# Variants of an antibody Fv against an Asp23/Gls24 family protein

The target, an Asp23/Gls24 family envelope stress response protein from Agrococcus: MTIPGRVSIEPRAIRSIVEAATAETFRTPAKGVRAKVHDDHGRLELEIATPYGGAEPLLGAAARGRDAVSARASELTGARFDRVRLRITSLTDIDDRRRVE

The starting Fv: VH: QVQLVQSGAEVKKPGSSVKVSCKASGYQLSIRYHSWVRQAPGQGLEYLGYILAIIDQLNYNEKFKGRVTITADKSTSTAYMELSSLRSEDTAVYYCARMTPPAPLAHEKDVWGQGTMVTVSS VL: DVVMTQSPLSLPVTLGQPASISCRSSQSLLDSDGNNALNWFQQRPGQSPRRLIYKASNRDSGVPDRFSGSGSGTDFTLKISRVEAEDVGVYYCMQALQLPLTFGQGTKLEIK

In silico complex, binder last:
């Protein structure tokens, strides 16, 4: 689906935005994040697989994080995402990872 | 901790250039708008331009367009502003700020660097 | 460019009394969504600016509720219901409707 009245946004640009926003939100390196954009009958869907490196309880953080990632991606691309599916692939110790930067 | 830390004060001669750095911590620089604003001594605020690094979107205030270059290095989470052909009236504190231009994310808090004094004198 | 005009430029106020700062734009700041693209900033002595109000009337998180913004179109007001010592500084309005972003001249608030 193309966004009317705009330069077409490449799927790679959408994926890059989602991956960067997810890495920030879930406190994990971007290289561990995988995003896919699907067109389902003109409706855009996101699938996100990410490690979680935060300290907050997982289920609440995952729900809030999914919404935050979707909102950021929509704002920067003008696209609407009808469904965002999130899968947590692993848990990491954020204190050690931040110090290695 | 979300912050922007700028490079130190500079004293420059007329006709030279200055490049100010602005390092972001605690958030992803590339997916947010970063603006440059200056303030001459005892004067108000003046917009120079912005960057949205992830899509290489740039805007320059036409007053400075020929002399201002804004860039970002995503790998170091650092934005840069270079002002060329310096004049004495370019003496000012230069700020970088995460703040939204005309865009739907106006509700997100702004973040400002501490400012960089650039003095242009012969 | 959209010209932003503030008044007064100097505002001495007694502690605990209200303060009001006016900002006028050379053209309407209503955007296509019906929002007023007008922000208010505070700059305390020796510090960087910080935003207080966005979209004319929305207070940023962490900003005391004694600050309020109002107005629409071309005329906007920042009010402080009870001035405190920490409110000393310069206040700027800024239009965010179109580029270049433009600021008012600033209003210096002082305790007398």
């Amino acid at each position: 689906m193309t966004i009317p009245g705009r330069v077409s946004i490449e799927p790679r640009a959408i994926r890059s935005i989602v991956e960067a926003a997810t890495a920030e939100t879930f406190r994990t390196p971007a290289k561990g994040v995988r995003a896919k954009v699907h067109d389902d009958h003109g409706r855009l869907e996101l699938e996100i697989a990410t490690p979680y490196g935060g300290a907050e309880p997982l289920l609440g953080a995952a729900a809030r994080g999914r919404d935050a990632v979707s909102a950021r991606a929509s704002e920067l691309t003008g696209a609407r995402f009808d469904r965002v599916r999130l899968r947590i692939t692993s848990l990491t110790d954020i204190d050690d990872r931040r110090r290695v930067e | 901790q979300v912050q922007l830390v700028q490079s130190g004060a500079e004293v420059k001669k007329p006709g030279s250039s200055v490049k100010v750095s602005c390092k972001a911590s605690g958030y992803q620089l590339s997916i947010r708008y970063h603006s440059w604003v200056r303030q001459a001594p005892g004067q108000g605020l003046e917009y120079l331009g912005y960057i949205l690094a992830i899509i290489d979107q740039l805007n320059y205030n036409e007053k400075f367009k020929g002399r201002v270059t804004i860039t970002a290095d995503k790998s170091t989470s650092t934005a840069y502003m270079e002002l060329s052909s310096l004049r004495s009236e370019d003496t000012a504190v230069y700020y970088c700020a995460r703040m939204t231009p005309p865009a739907p994310l106006a509700h997100e808090k702004d973040v400002w660097g501490q400012g960089t004094m650039v003095t242009v004198s012969s | 460019d959209v010209v932003m005009t503030q008044s007064p430029l100097s505002l001495p106020v007694t502690l605990g009394q209200p303060a009001s700062i006016s900002c006028r734009s050379s053209q309407s700041l209503l955007d296509s969504d019906g929002n007023n693209a007008l922000n208010w900033f505070q700059q305390r002595p020796g510090q960087s600016p910080r935003r207080l109000i966005y979209k004319a009337s929305n207070r940023d998180s962490g900003v005391p509720d004694r600050f309020s913004g109002s107005g629409s179109g071309t005329d906007f007001t920042l009010k402080i219901s009870r001035v405190e010592a920490e409110d000393v500084g310069v206040y700027y309005c800024m239009q965010a409707l179109q580029l270049p972003l433009t600021f008012g001249q600033g209003t210096k608030l002082e305790i007398k």

The site combined a helical face, including target S16, I17, A20, A21, E24, R72, E75 and L76, with the target's N-terminal loop. Numbering runs sequentially along each chain, and binder residues are marked VH or VL. Every structure and outcome was computed by a predictive model, not measured. Each round mutated the baseline, meaning the best design so far.

## The VH loops on the helical face

In round 1, VH I54P appeared to leave the Fv far worse at binding in the model. The CDR-H2 isoleucine had rested against target S16 and I17, whereas the variant could not be placed reliably. Proline offers less nonpolar reach and restricts the backbone, either of which might have spoiled the fit.

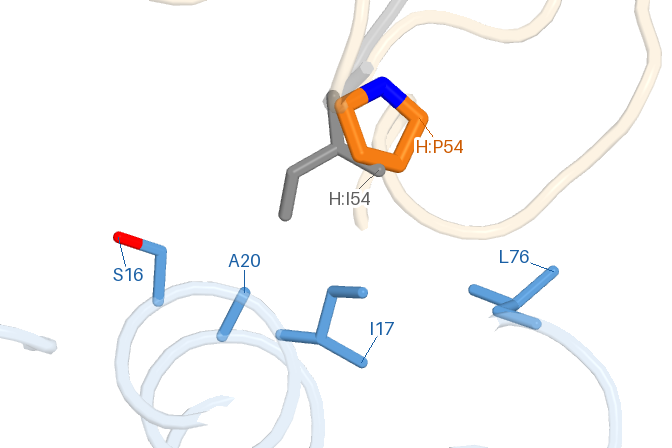
VH I54P laid onto the earlier pose near target S16, I17, A20 and L76, with the old side chain gray, the new orange and target residues blue. Dashes in these pictures mark polar contacts in a single prediction; the text goes by what most predictions agree on, which may be fewer bonds.

Benchmarked against the baseline in round 2, VH Y33F ranked lower for predicted binding. This CDR-H1 tyrosine had packed against target L76, and the variant's pose was uncertain. Since phenylalanine keeps the ring, the hydroxyl probably mattered, although the contacts did not show how.

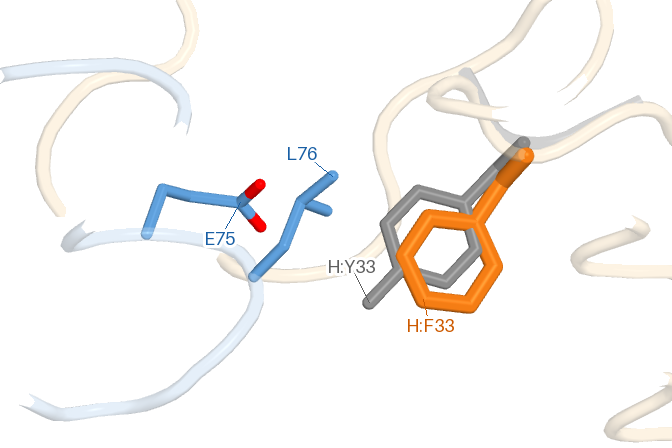
VH Y33F laid onto the earlier pose beside target E75 and L76.

With VH Y33R and VH P104A in round 3, the Fv was predicted to rank far below the baseline. The original residues had met target L76 and E75, respectively; the variant found no dependable pose. Arginine is a poor partner for leucine and alanine offers little surface, but the two effects could not be separated.

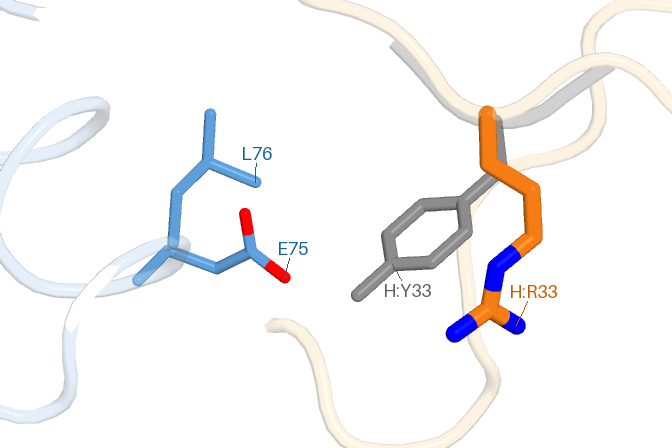
VH Y33R overlaid on the earlier pose, with target E75 and L76.

Predicted binding in round 4, with VH R32K, was severely impaired. The arginine had formed a salt bridge with target E24 while lying against target R72, despite their like charges. Lysine kept the charge but left the pose unresolved, suggesting that arginine's reach and flat guanidinium group mattered too.

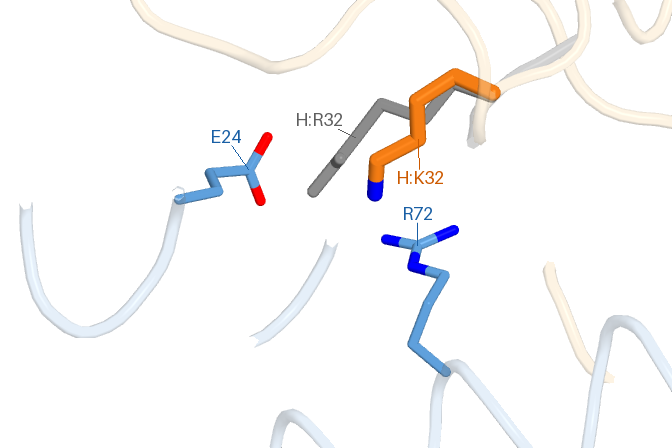
VH R32K overlaid on the earlier pose, with target E24 and R72.

Round 5 set VH R32Y with VH Y33N against the baseline, and the baseline held a large predicted advantage. No reliable complex emerged. Tyrosine could not supply the salt bridge to target E24, and asparagine lacked the ring that had covered target L76; either loss might have been responsible.

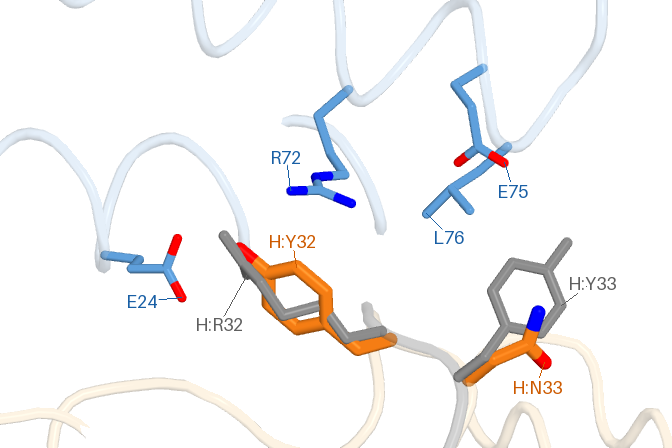
VH R32Y and VH Y33N on the earlier pose, near target E24, R72, E75 and L76.

In round 6, VH Y27N and VH I54K together appeared to make modelled binding much worse. The tyrosine had only grazed target E24, while the isoleucine had sat on target S16 and I17. The variant's placement was doubtful, perhaps because lysine brought charge to a largely nonpolar patch, or because the tyrosine had supported CDR-H1.

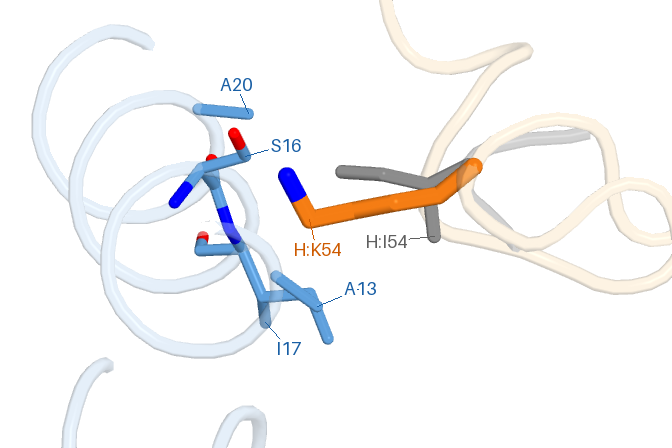
VH I54K on the earlier pose, near target A13, S16, I17 and A20.

Compared with the baseline, round 7's VH Q28K and VH R32K variant ranked far lower for predicted binding. Both original residues had engaged target E24, the glutamine through packing and a backbone hydrogen bond, and no trustworthy pose remained. VH R32K had been very costly alone, so the effect of VH Q28K was unclear. The starting design remained the baseline.

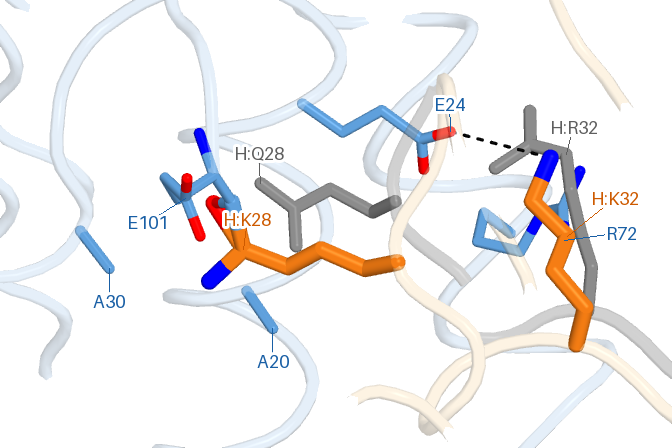
VH R32K and VH Q28K, with target residues including A20, E24 and R72.

## The CDR3 loops and the target's N-terminus

With VH P102S and VL Q98T in round 8, the Fv was expected to rank above the baseline as a binder. Neither original residue had touched the target consistently. Now the serine packed against target I3, and the threonine brushed it. Elsewhere, VL L99 met target P4, and VH Q28 leaned on target A20 and hydrogen-bonded to its backbone. Removing proline may have let CDR-H3 settle differently, although neither mutation was tested alone. Both were carried forward.

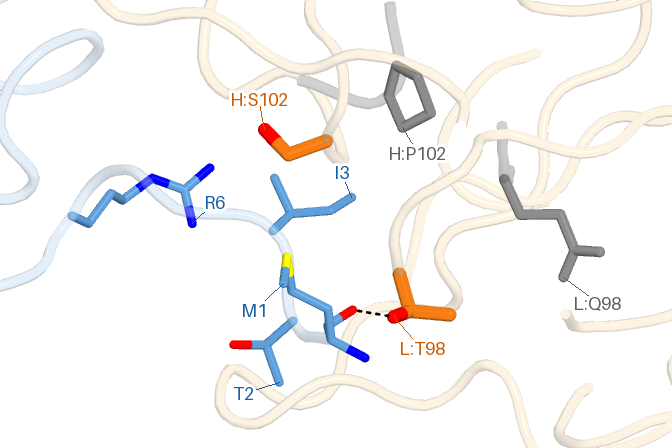
VH P102S and VL Q98T beside target M1, T2, I3 and R6.

In round 9, VH P104I impaired computed binding. The proline had no persistent contact in the new baseline, whereas isoleucine reached target E75. The pose shifted, however, parting VH Q28 from target A20 and VL L99 from target P4. Proline may have helped to shape CDR-H3, and it was retained.

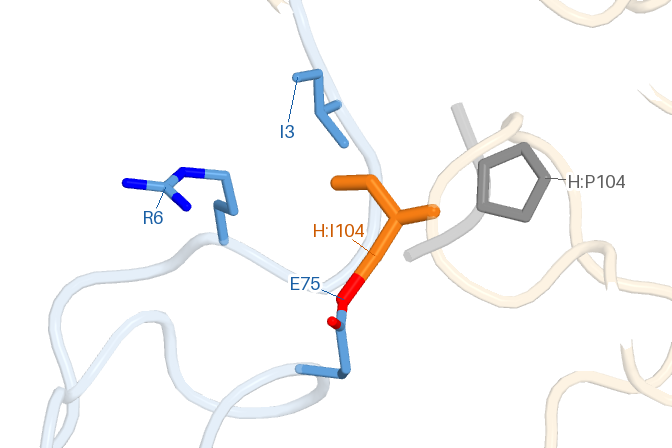
VH P104I with target I3, R6 and E75.

Round 10 matched VL T98R against the baseline, and the predicted advantage went to the baseline. A glancing contact with target I3 gave way to equally faint ones with target M1 and T2. These small differences did not explain the decline.

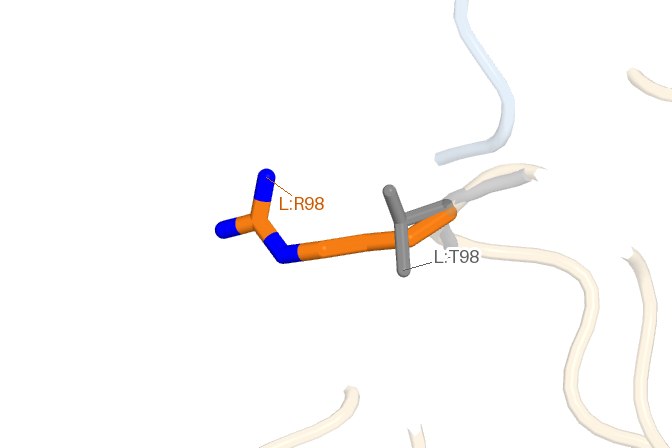
VL T98R, with the old binder laid onto the new pose and no target residue close enough to draw.

## The salt bridges and the surrounding packing

In round 11, VH R32Y appeared to leave the Fv far worse at binding in the model. The arginine's pairing with target E24 and packing against target R72 gave way to an uncertain pose. Taken with the lysine variant, this suggested that neither a flat group nor a positive charge sufficed alone.

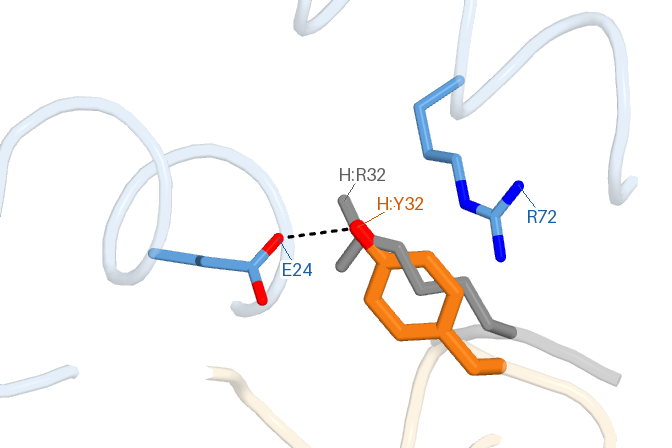
VH R32Y with target E24 and R72.

Benchmarked against the baseline in round 12, VH E108D with VL T98F ranked much lower for predicted binding. The glutamate had formed a salt bridge with target R72 and the threonine had skimmed target I3, but the variant could not be positioned with confidence. Aspartate, one methylene shorter, may have fallen short of its partner, although the bulky phenylalanine could also have contributed.

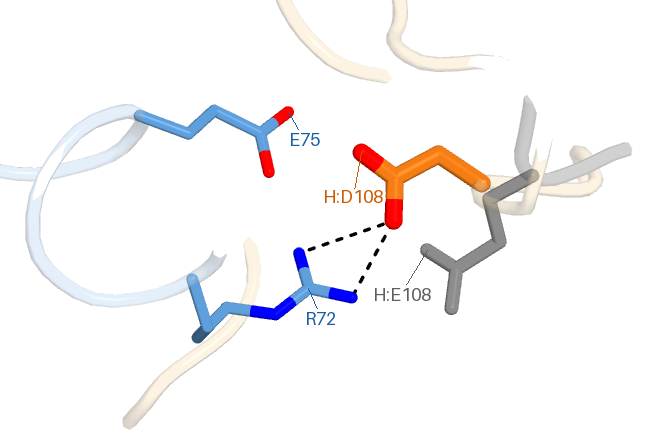
VH E108D with target R72 and E75.

With VH I55L in round 13, the Fv was predicted to rank above the baseline. Isoleucine had only brushed target I9, A13 and I17, whereas leucine packed against target I17. Moving the branch point away from the backbone plausibly improved the nonpolar fit. The pose shifted and shed the same target A20 and P4 contacts as in round 9, so their loss was not necessarily harmful. This variant became the baseline.

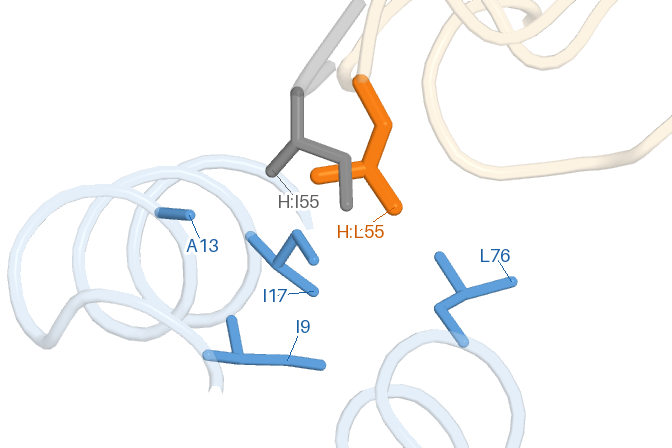
VH I55L with target I9, A13, I17 and L76.

In round 14, VL L97Y left modelled binding essentially unchanged. Neither side chain made lasting contact with the target, which probably explained why the larger ring was tolerated. The leucine stayed.

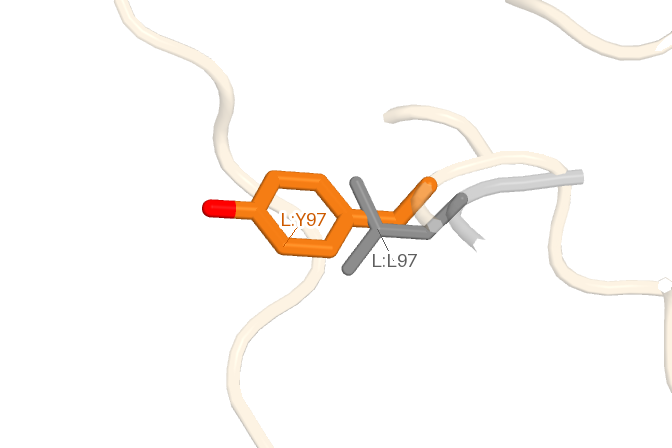
VL L97Y, with no target residue near enough to draw.

Round 15 compared VH E108S with the baseline, and the prediction strongly favored the baseline. The salt bridge to target R72 dwindled to a marginal touch from the short, neutral serine. Unlike round 12, this isolated the position, implying that the glutamate's charge, reach or both were important.

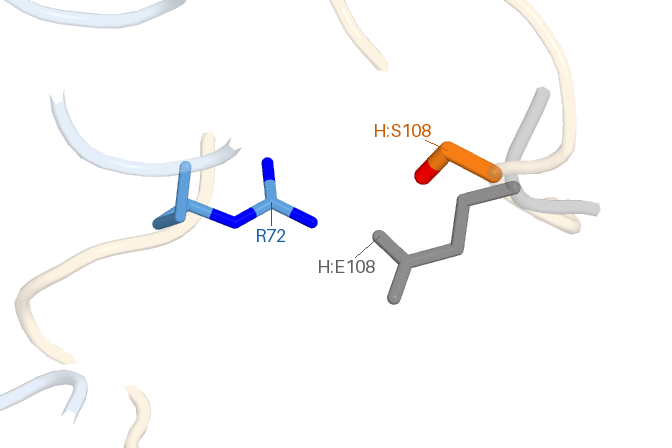
VH E108S beside target R72.

## CDR-H1 and the edge of the interface

In round 16, VH I31M with VH S102L appeared to make computed binding far worse. The isoleucine had covered target A20 and A21, and the serine by now only grazed target M1. No convincing pose remained. Flexible methionine might have fitted the alanines poorly, or leucine might have crowded CDR-H3.

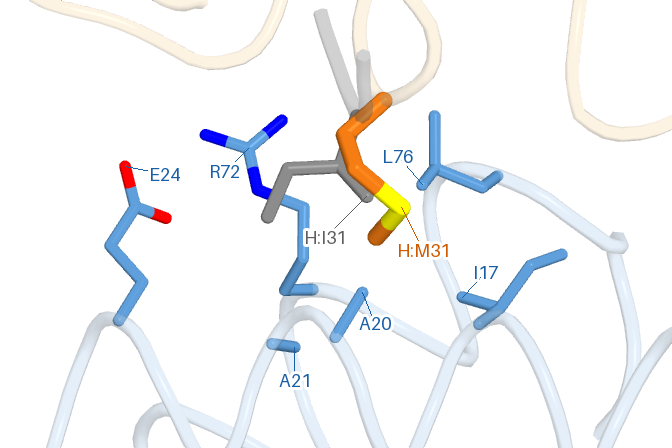
VH I31M with target residues including I17, A20, A21 and L76.

Against the baseline in round 17, VH Q28N ranked higher for predicted binding. The backbone hydrogen bond to target E24 persisted, while packing against that residue disappeared. The shorter amide may have been easier to accommodate, but the contacts alone did not account for the gain. The mutation joined the baseline.

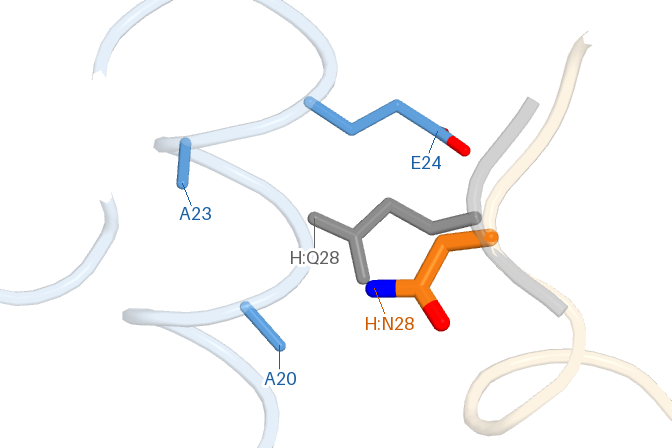
VH Q28N with target A20, A23 and E24.

With VL T98Q in round 18, the Fv was expected to rank alongside the baseline. Neither residue held a steady contact, although VH A106 gained a backbone hydrogen bond to target E75. This neutral reversion hinted that VH P102S had driven the gain in round 8, though the pose had since moved. The threonine was kept.

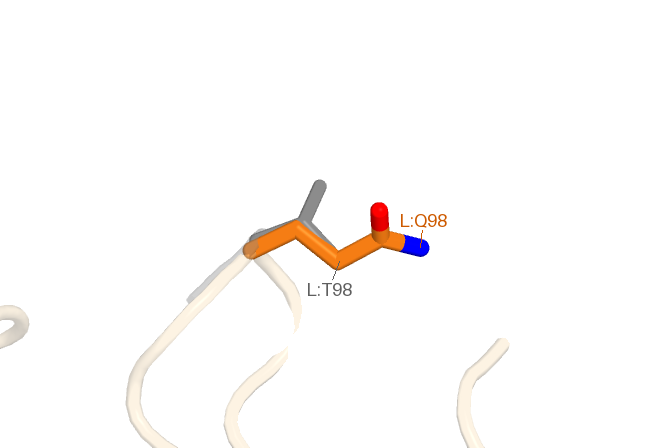
VL T98Q, with no target residue within drawing distance.

## The whole interface

The best design came from round 17: VH: QVQLVQSGAEVKKPGSSVKVSCKASGYNLSIRYHSWVRQAPGQGLEYLGYILAILDQLNYNEKFKGRVTITADKSTSTAYMELSSLRSEDTAVYYCARMTPSAPLAHEKDVWGQGTMVTVSS VL: DVVMTQSPLSLPVTLGQPASISCRSSQSLLDSDGNNALNWFQQRPGQSPRRLIYKASNRDSGVPDRFSGSGSGTDFTLKISRVEAEDVGVYYCMQALTLPLTFGQGTKLEIK

It carried VH Q28N, VH I55L, VH P102S and VL Q98T, and ranked far above the start for predicted binding. Its interface was modelled with confidence and included VH L105 against target E75 and VL L99 against target P4.

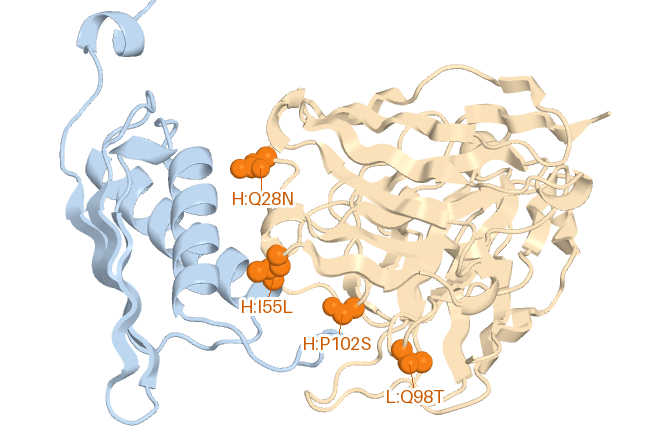
The final complex, with the target pale blue, the binder pale orange and side chains that differ from the start as orange spheres.

The predictions favored long, charged side chains opposite the target's charges: arginine at VH 32 for target E24, and glutamate at VH 108 for target R72. Around them, they favored nonpolar packing, with VH I31 on target A20 and A21, VH I54 and VH L55 on target I17, and VH Y33 and VH L52 on target L76. Asparagine was preferred at VH 28 and, less certainly, serine at VH 102.

They argued against lysine or tyrosine at VH 32, serine at VH 108 and proline at VH 54, and less strongly against phenylalanine at VH 33, isoleucine at VH 104 and arginine at VL 98. Even conservative exchanges mattered on the helical face, whereas the edge tolerated tyrosine at VL 97 and glutamine at VL 98.